Student: A loop proline just past a helix sits in the middle of this site, on a CRM domain-containing protein from Lactobacillaceae. The target sequence is MTLTGKQKHYLRSQGQTMKPLFRVGKNAVTPEFIDQVDTALAKRELIKISLLPAAEVSLTEALSGLQNALPTVEVAQTIGKTALLYRPASKEKNRHYSVEVQKLGTPQ

The starting antibody Fv is VH: EVQLQQSGAELVKPGASVKLSCTSSGFAFPNNFIQWVKQRPEEGLEWIGRILPSFNYTKYDPKFQGKATITVDTSSNTAYLQLNSLTSEDTALYYCTRLDQKNGKFYAYWGQGTLVTVSA VL: DIQMTQSPASLSASVGETVTITCRASGNIIGPLSWFQQKQGKSPQLLVYSASGLADGVPSRFSGSGSGTQYSLKINSLQPEDFGTYYCQHFLGSGFTFGGGTKLEIK

Predicted complex (target, then binder):
Amino acid sequence: MTLTGKQKHYLRSQGQTMKPLFRVGKNAVTPEFIDQVDTALAKRELIKISLLPAAEVSLTEALSGLQNALPTVEVAQTIGKTALLYRPASKEKNRHYSVEVQKLGTPQ
Amino acid sequence: EVQLQQSGAELVKPGASVKLSCTSSGFAFPNNFIQWVKQRPEEGLEWIGRILPSFNYTKYDPKFQGKATITVDTSSNTAYLQLNSLTSEDTALYYCTRLDQKNGKFYAYWGQGTLVTVSA
Amino acid sequence: DIQMTQSPASLSASVGETVTITCRASGNIIGPLSWFQQKQGKSPQLLVYSASGLADGVPSRFSGSGSGTQYSLKINSLQPEDFGTYYCQHFLGSGFTFGGGTKLEIK
Repeated sequence: MTLTGKQKHYLRSQGQTMKPLFRVGKNAVTPEFIDQVDTALAKRELIKISLLPAAEVSLTEALSGLQNALPTVEVAQTIGKTALLYRPASKEKNRHYSVEVQKLGTPQ
Repeated sequence: EVQLQQSGAELVKPGASVKLSCTSSGFAFPNNFIQWVKQRPEEGLEWIGRILPSFNYTKYDPKFQGKATITVDTSSNTAYLQLNSLTSEDTALYYCTRLDQKNGKFYAYWGQGTLVTVSA
Repeated sequence: DIQMTQSPASLSASVGETVTITCRASGNIIGPLSWFQQKQGKSPQLLVYSASGLADGVPSRFSGSGSGTQYSLKINSLQPEDFGTYYCQHFLGSGFTFGGGTKLEIK
């Protein structure tokens, strides 16, 4: 799935004041970290993560590994060592950001 | 060419466990998912779960949590499906499958299937 | 979770006819929807990905469409090799869900 400029702009505005929910440290992207991200996105749809100074991988490498493990995750923004991650929730009760994202993807 | 070769048919008793294998060639095994799918006789397809070998990362359909365990041996390019506490409802054909994406197109590869028969 | 209901469950048709198979979701699908073909005694094969993209080697007489809760697979001018069972499949989050299947039989 590819987000449009309008969709990314919406997600960035919603994430502007978010603090990183999870941090990638020396051990890089682990199965435990992947599960944390998966579970959080299933409930929240939009989260921020950051890379700690001790991380031995780049943000690009960490995001590539995460997207390989969770292939429907989209990166809405990167700033320095932080990334804003988006994935629509599968349960309708958890859908919040994806409702507006879907509206912004509707052809005019 | 990508090929997925599965282990042979199994005849097992209720309550036992069985371990099926799926060996791949023609692709870099650790960098892509291997998935398992169940098909009971004359019935539809059910997704069991998947593993990403490079991270040893698994996910399961909730119906199979506790029933199935997916593992991998990267040195032999082999994924495994273990089924525990077998009952007659576990009698089925089990497929391993892989979905690749290249240049915006998708390619699906399937093993030939392994028949598991659970019989007293 | 979102469940997929295929209709019809079975369908009889003649060579040369055009048929449409549908897949209805219990809630809006956000994400890829695929179609697979399974011939008797064979492994499934991918036909359509992302609702409308044709997999490599799939004849142009196959087409997929739809969005939201309703998706369709259309087969124009049926050929003898098209008979078998068709499944829709939805990928959401980190999991997959298959529809119940549609068996396409020769009349």

How does it sit?

Tutor: The heavy chain covers that proline, Pro71, and the helices around Ile34 and Ala69, while the light chain reaches from Thr72 to Arg95. Every structure and outcome here is a model's prediction, not a measurement. Numbering is sequential along each chain, and residues without a chain label are the target's.

Student: Does heavy-chain phenylalanine 55 to serine, with light-chain isoleucine 30 to histidine, improve affinity?

Tutor: No, predicted affinity drops sharply. Heavy-chain Phe55 rests on Val29, Ile34 and Gly65, and light-chain Ile30 on Pro88 and Arg95. Both replacements are more polar, probably a poor fit for nonpolar packing, and no reliable pose emerges.

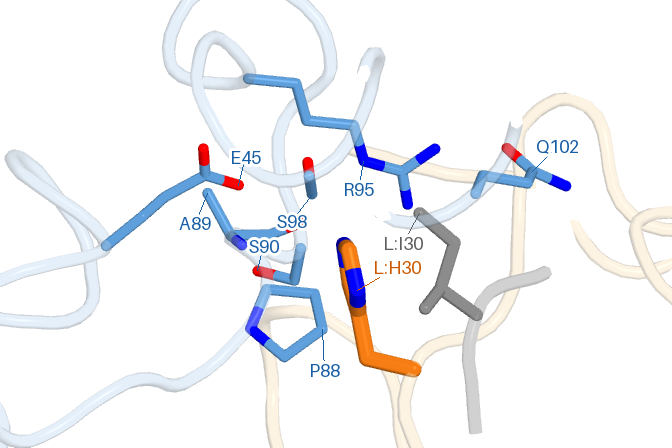
Light-chain isoleucine 30 to histidine on the earlier pose, near Pro88 and Arg95, with the old side chain gray, the new orange and the target blue. Each close-up shows one of several predicted models, with close polar atoms joined by dashes; the text counts only contacts that most of the models share.

Student: Assume heavy-chain arginine 50 to serine and light-chain glycine 93 to alanine. Is binding predicted to drop?

Tutor: Yes, steeply. Heavy-chain Arg50 hydrogen-bonds to the Ala69 backbone, and the backbone of light-chain Gly93 to Thr72. Serine may fall short, or alanine may strain the loop, but the new placement is too uncertain to tell.

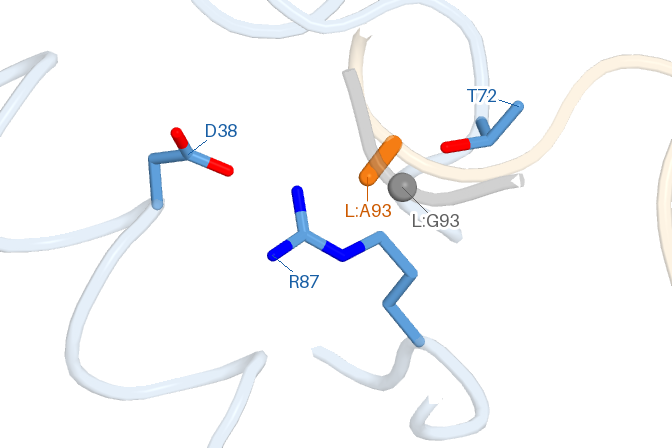
Light-chain glycine 93 to alanine, with Asp38, Thr72 and Arg87.

Student: Is heavy-chain alanine 28 to threonine, with light-chain serine 94 to aspartate, tolerated?

Tutor: No, predicted affinity is lost. Heavy-chain position 28 has no lasting contact either way. Light-chain Ser94 grazes Asp38, whereas the aspartate bonds to Ser90, perhaps avoiding a like charge. Heavy-chain Tyr57 also leaves Pro31 and shifts its hydrogen bond from Asp35 to Asp38.

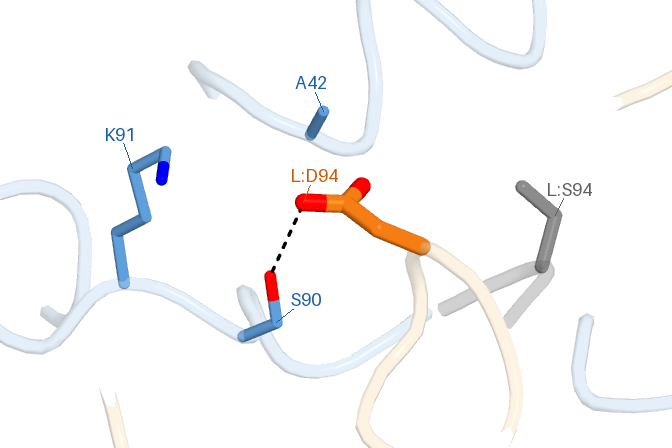
Light-chain serine 94 to aspartate on the new pose, with Ser90 and Lys91.

Student: Tell me whether heavy-chain phenylalanine 33 to proline improves affinity.

Tutor: No, computed affinity falls. The phenyl ring lies against Asn68, Ala69 and Pro71. Proline is shorter and constrains the backbone, so it probably cannot cover them, and the model finds no dependable pose.

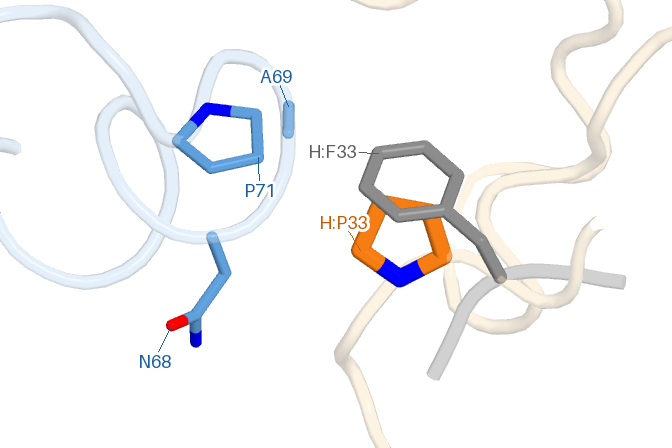
Heavy-chain phenylalanine 33 to proline, with Asn68, Ala69 and Pro71.

Student: Suppose the light chain takes glycine 53 to asparagine and phenylalanine 91 to leucine. Does predicted binding drop?

Tutor: Yes, by a lot. Light-chain Gly53 makes no steady contact, but light-chain Phe91 packs against Pro71 and Thr72. Aromatic faces suit proline rings, so I suspect the leucine, though the mutations are not separated and the pose is unresolved.

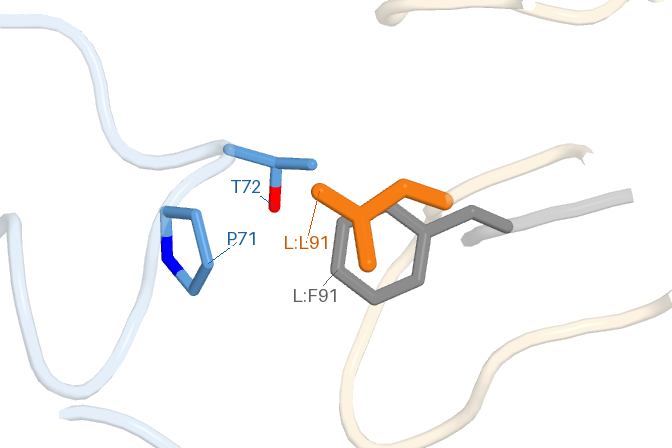
Light-chain phenylalanine 91 to leucine, with Pro71 and Thr72.

Student: Are light-chain isoleucine 30 to phenylalanine and proline 32 to phenylalanine tolerated?

Tutor: Yes, and predicted affinity even improves greatly. Light-chain Phe30 keeps the isoleucine's contacts with Pro88 and Arg95 and adds Ala89. Light-chain Phe32 reaches Met1 and Thr72, where proline had no steady partner. The backbone of light-chain Asn28 trades Glu92 and Arg95 for Ser90, which light-chain Ile2 now touches too. The larger rings probably bury more surface, though their shares are unknown. This becomes the running best, and both mutations carry forward.

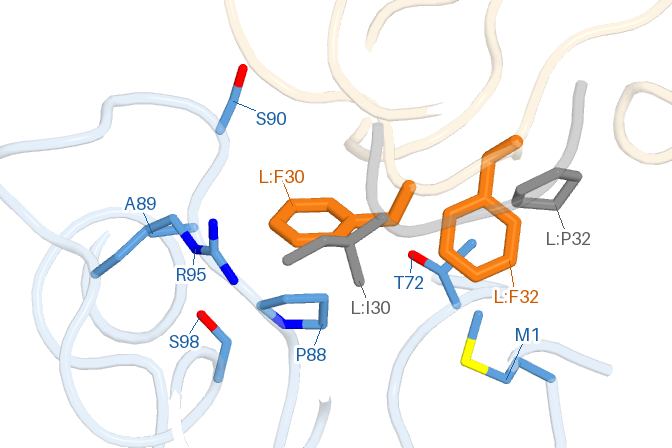
Light-chain isoleucine 30 to phenylalanine and proline 32 to phenylalanine, with Met1, Thr72, Pro88, Ala89 and Arg95.

Student: Does heavy-chain asparagine 31 to serine, with light-chain serine 94 to glutamine, improve on that?

Tutor: No, modelled affinity drops heavily. Heavy-chain Asn31 only brushes Asn68, but in the running best light-chain Ser94 hydrogen-bonds to Asp38. Glutamine may be too long for that spacing, though this design has no trustworthy pose to check.

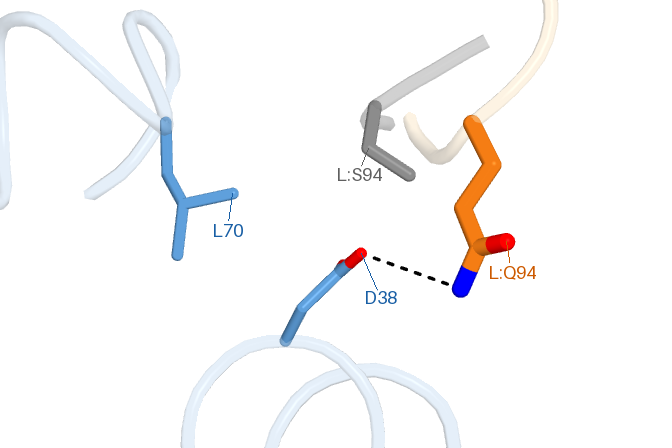
Light-chain serine 94 to glutamine, with Asp38 and Leu70.

Student: Assume heavy-chain tyrosine 57 to phenylalanine and light-chain phenylalanine 30 to tryptophan. Is binding predicted to drop?

Tutor: Yes, it is predicted to weaken. Heavy-chain Phe57 still meets Pro31, Ile34 and Ala69, but lacks the hydroxyl that bonds to Asp35. Light-chain Trp30 keeps Pro88 and Arg95, adds Ser98 and Gln102, and hydrogen-bonds to the Ala89 backbone instead of packing there. Either the lost hydroxyl outweighs those gains or the bulkier ring fits less well.

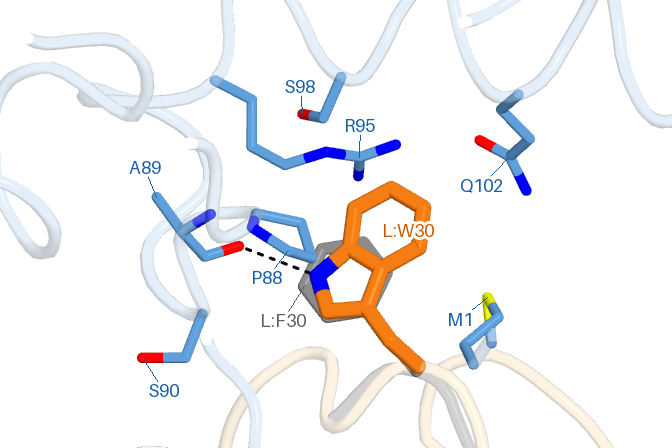
Light-chain phenylalanine 30 to tryptophan, with Pro88, Ala89, Arg95, Ser98 and Gln102.

Student: Is heavy-chain tyrosine 57 to histidine, with light-chain phenylalanine 96 to leucine, tolerated?

Tutor: No, much of the predicted affinity goes. Histidine is smaller than tyrosine and may not both cover Ile34 and reach Asp35. Light-chain Phe96 only skims Pro71, yet could matter as well. The model cannot settle on a complex.

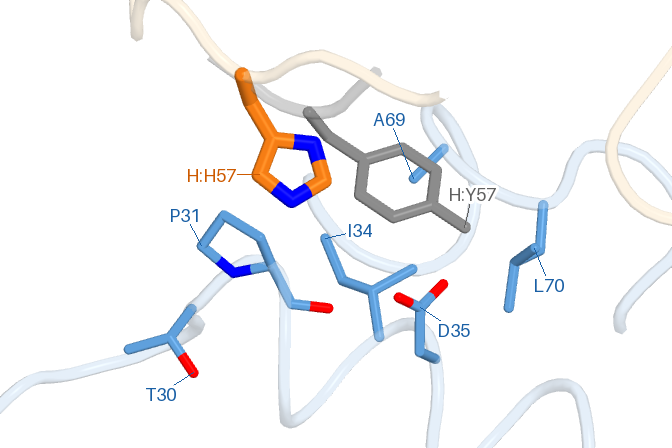
Heavy-chain tyrosine 57 to histidine on the earlier pose, with Pro31, Ile34, Asp35 and Ala69.

Student: Do heavy-chain arginine 50 to glutamate and tyrosine 57 to glutamine improve affinity?

Tutor: No, a large drop is predicted. Glutamate cannot donate arginine's hydrogen bond to the Ala69 backbone, and it brings negative charge toward an acidic helix. Glutamine has no ring to lay on Pro31 and Ile34. Either could explain why no convincing pose forms.

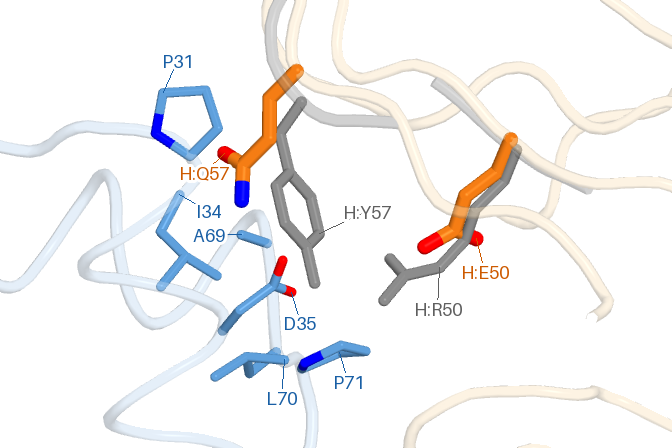
Heavy-chain arginine 50 to glutamate and tyrosine 57 to glutamine on the earlier pose, with Ile34, Asp35, Ala69 and Pro71.

Student: With heavy-chain tyrosine 57 to arginine and light-chain phenylalanine 30 to histidine, does predicted binding fall?

Tutor: Yes, markedly. Arginine could in principle pair with Asp35, but probably fits tyrosine's nonpolar patch poorly. Histidine puts a smaller, more polar ring where phenylalanine covers Pro88, Ala89 and Arg95. The new contacts remain uncertain.

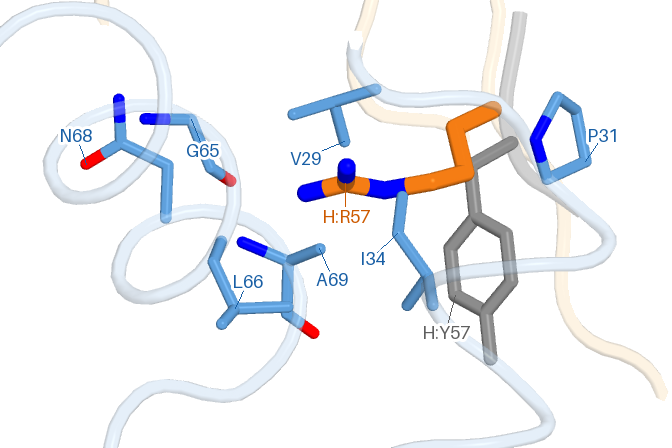
Heavy-chain tyrosine 57 to arginine on the earlier pose, with Val29, Pro31, Ile34 and Ala69.

Student: Is heavy-chain tyrosine 57 to leucine tolerated on its own?

Tutor: No, the predicted loss is large, and the pose becomes unreliable. Leucine is nonpolar but has neither a flat ring for Pro31, Ile34 and Ala69 nor a hydroxyl for Asp35. As a lone mutation, it suggests that hydrophobicity is not enough here.

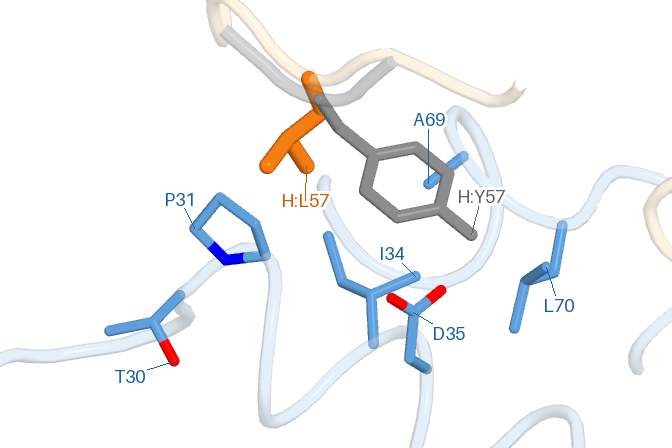
Heavy-chain tyrosine 57 to leucine on the earlier pose, with Pro31, Ile34, Asp35 and Ala69.

Student: Tell me whether heavy-chain glycine 104 to arginine improves affinity.

Tutor: Yes, predicted affinity improves. Glycine has no steady contact, whereas arginine lies along Thr72 and Glu74, hydrogen-bonds to the backbones of Pro71 and Val73, and forms a salt bridge with Glu74. Its length and charge seem well matched to this strand edge. Heavy-chain Gln101 gains Pro71 and a bond to the Asn68 backbone, and heavy-chain Phe33 gains Ala69. Heavy-chain Arg50 lets go of Ala69, and light-chain Phe91 of Thr72. This design is now the running best.

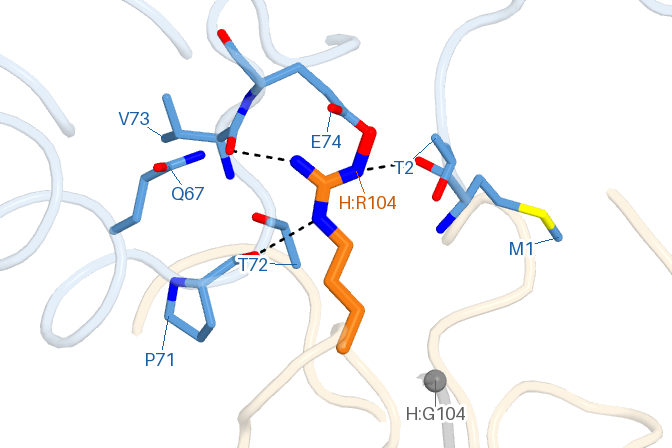
Heavy-chain glycine 104 to arginine on the new pose, with Pro71, Thr72, Val73 and Glu74.

Student: Assume light-chain asparagine 28 to serine and phenylalanine 30 to leucine are added. Is binding predicted to drop?

Tutor: Yes, substantially. Light-chain Ser28 touches Gln102 but lacks the asparagine's backbone bonds to Ser90, and light-chain Leu30 holds only Pro88, giving up Ala89 and Arg95. The loosening appears to spread: light-chain Leu92 slides from Ser90 to Pro88, light-chain Ser94 loses Asp38, and heavy-chain Arg104 loses Thr72. A salt bridge from heavy-chain Lys59 to Asp38 does not make up for it.

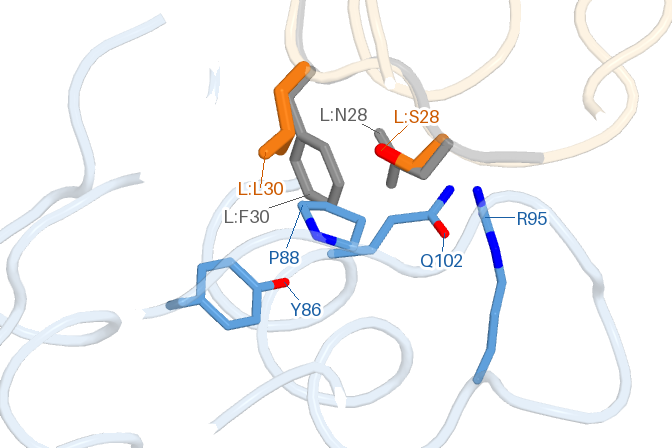
Light-chain asparagine 28 to serine and phenylalanine 30 to leucine on the new pose, with Pro88, Arg95 and Gln102.

Student: Is heavy-chain phenylalanine 55 to tyrosine, with light-chain phenylalanine 30 to threonine, tolerated?

Tutor: No, computed affinity is far lower. Heavy-chain Tyr55 keeps Val29, Ile34 and Gly65, but light-chain Thr30 retains only Pro88, and light-chain Asn28 loses a backbone bond to Ser90. That points toward the small threonine, without clearing the added hydroxyl.

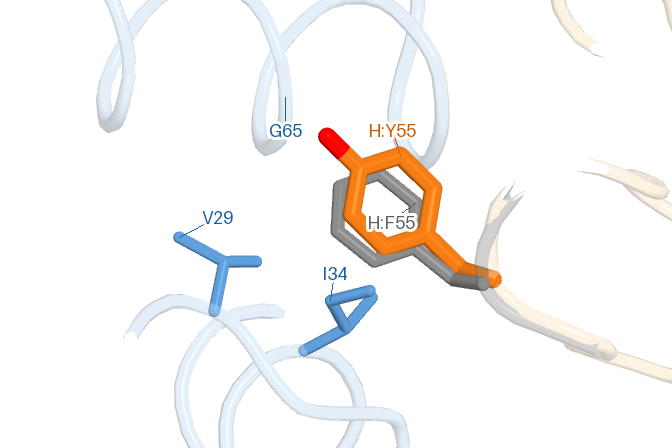
Heavy-chain phenylalanine 55 to tyrosine, with Val29, Ile34 and Gly65.

Student: Does heavy-chain phenylalanine 29 to valine improve affinity?

Tutor: No, predicted affinity drops. Neither side chain steadily touches the target, and the only contact lost is heavy-chain Arg104 against Thr72, which explains little. The phenylalanine may support its loop from within.

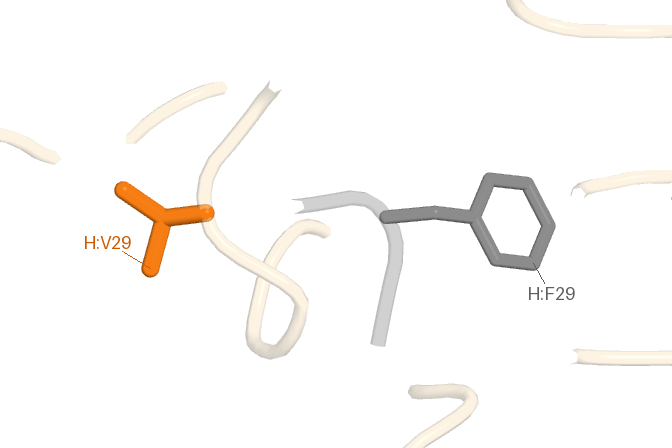
Heavy-chain phenylalanine 29 to valine on the new pose, with no target residue close enough to draw.

Student: Which design is best overall?

Tutor: The one combining light-chain Phe30 and Phe32 with heavy-chain Arg104. It is predicted to bind far better than the start, with a confidently modelled interface. Its sequence is VH: EVQLQQSGAELVKPGASVKLSCTSSGFAFPNNFIQWVKQRPEEGLEWIGRILPSFNYTKYDPKFQGKATITVDTSSNTAYLQLNSLTSEDTALYYCTRLDQKNRKFYAYWGQGTLVTVSA VL: DIQMTQSPASLSASVGETVTITCRASGNIFGFLSWFQQKQGKSPQLLVYSASGLADGVPSRFSGSGSGTQYSLKINSLQPEDFGTYYCQHFLGSGFTFGGGTKLEIK

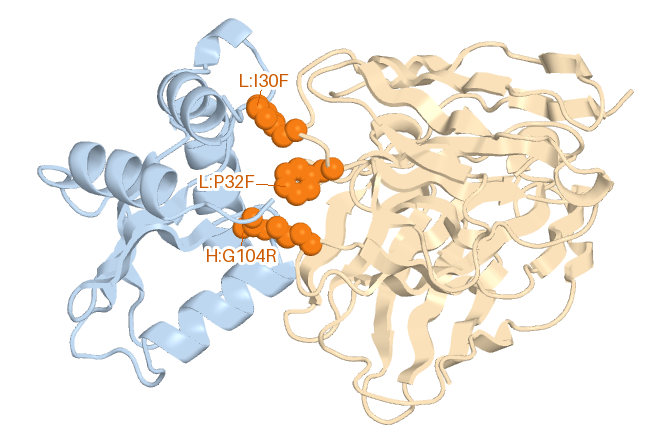
The final complex, with the target pale blue, the binder pale orange and the changed side chains as orange spheres.

Student: So what does this target want from a binder?

Tutor: The predictions favor aromatic rings on its nonpolar patches, with polar partners alongside. Heavy-chain Tyr57 has clear support, covering Pro31, Ile34 and Ala69 while bonding to Asp35. Heavy-chain Phe33 suits Ala69 and Pro71, and heavy-chain position 104 wants a long, positive hydrogen-bond donor for Glu74 and the neighboring backbone.

On evidence from paired mutations, they also favor light-chain Phe30 over Pro88, Ala89 and Arg95, light-chain Phe32 on Thr72, heavy-chain Phe55 by Val29 and Ile34, and a small hydroxyl at light-chain position 94 for Asp38.

They argue against replacing these rings with smaller or more polar side chains, putting acids near Asp35 and Asp38, disturbing the light-chain backbone bonds to Ser90, and trimming heavy-chain Phe29 just because it makes no contact.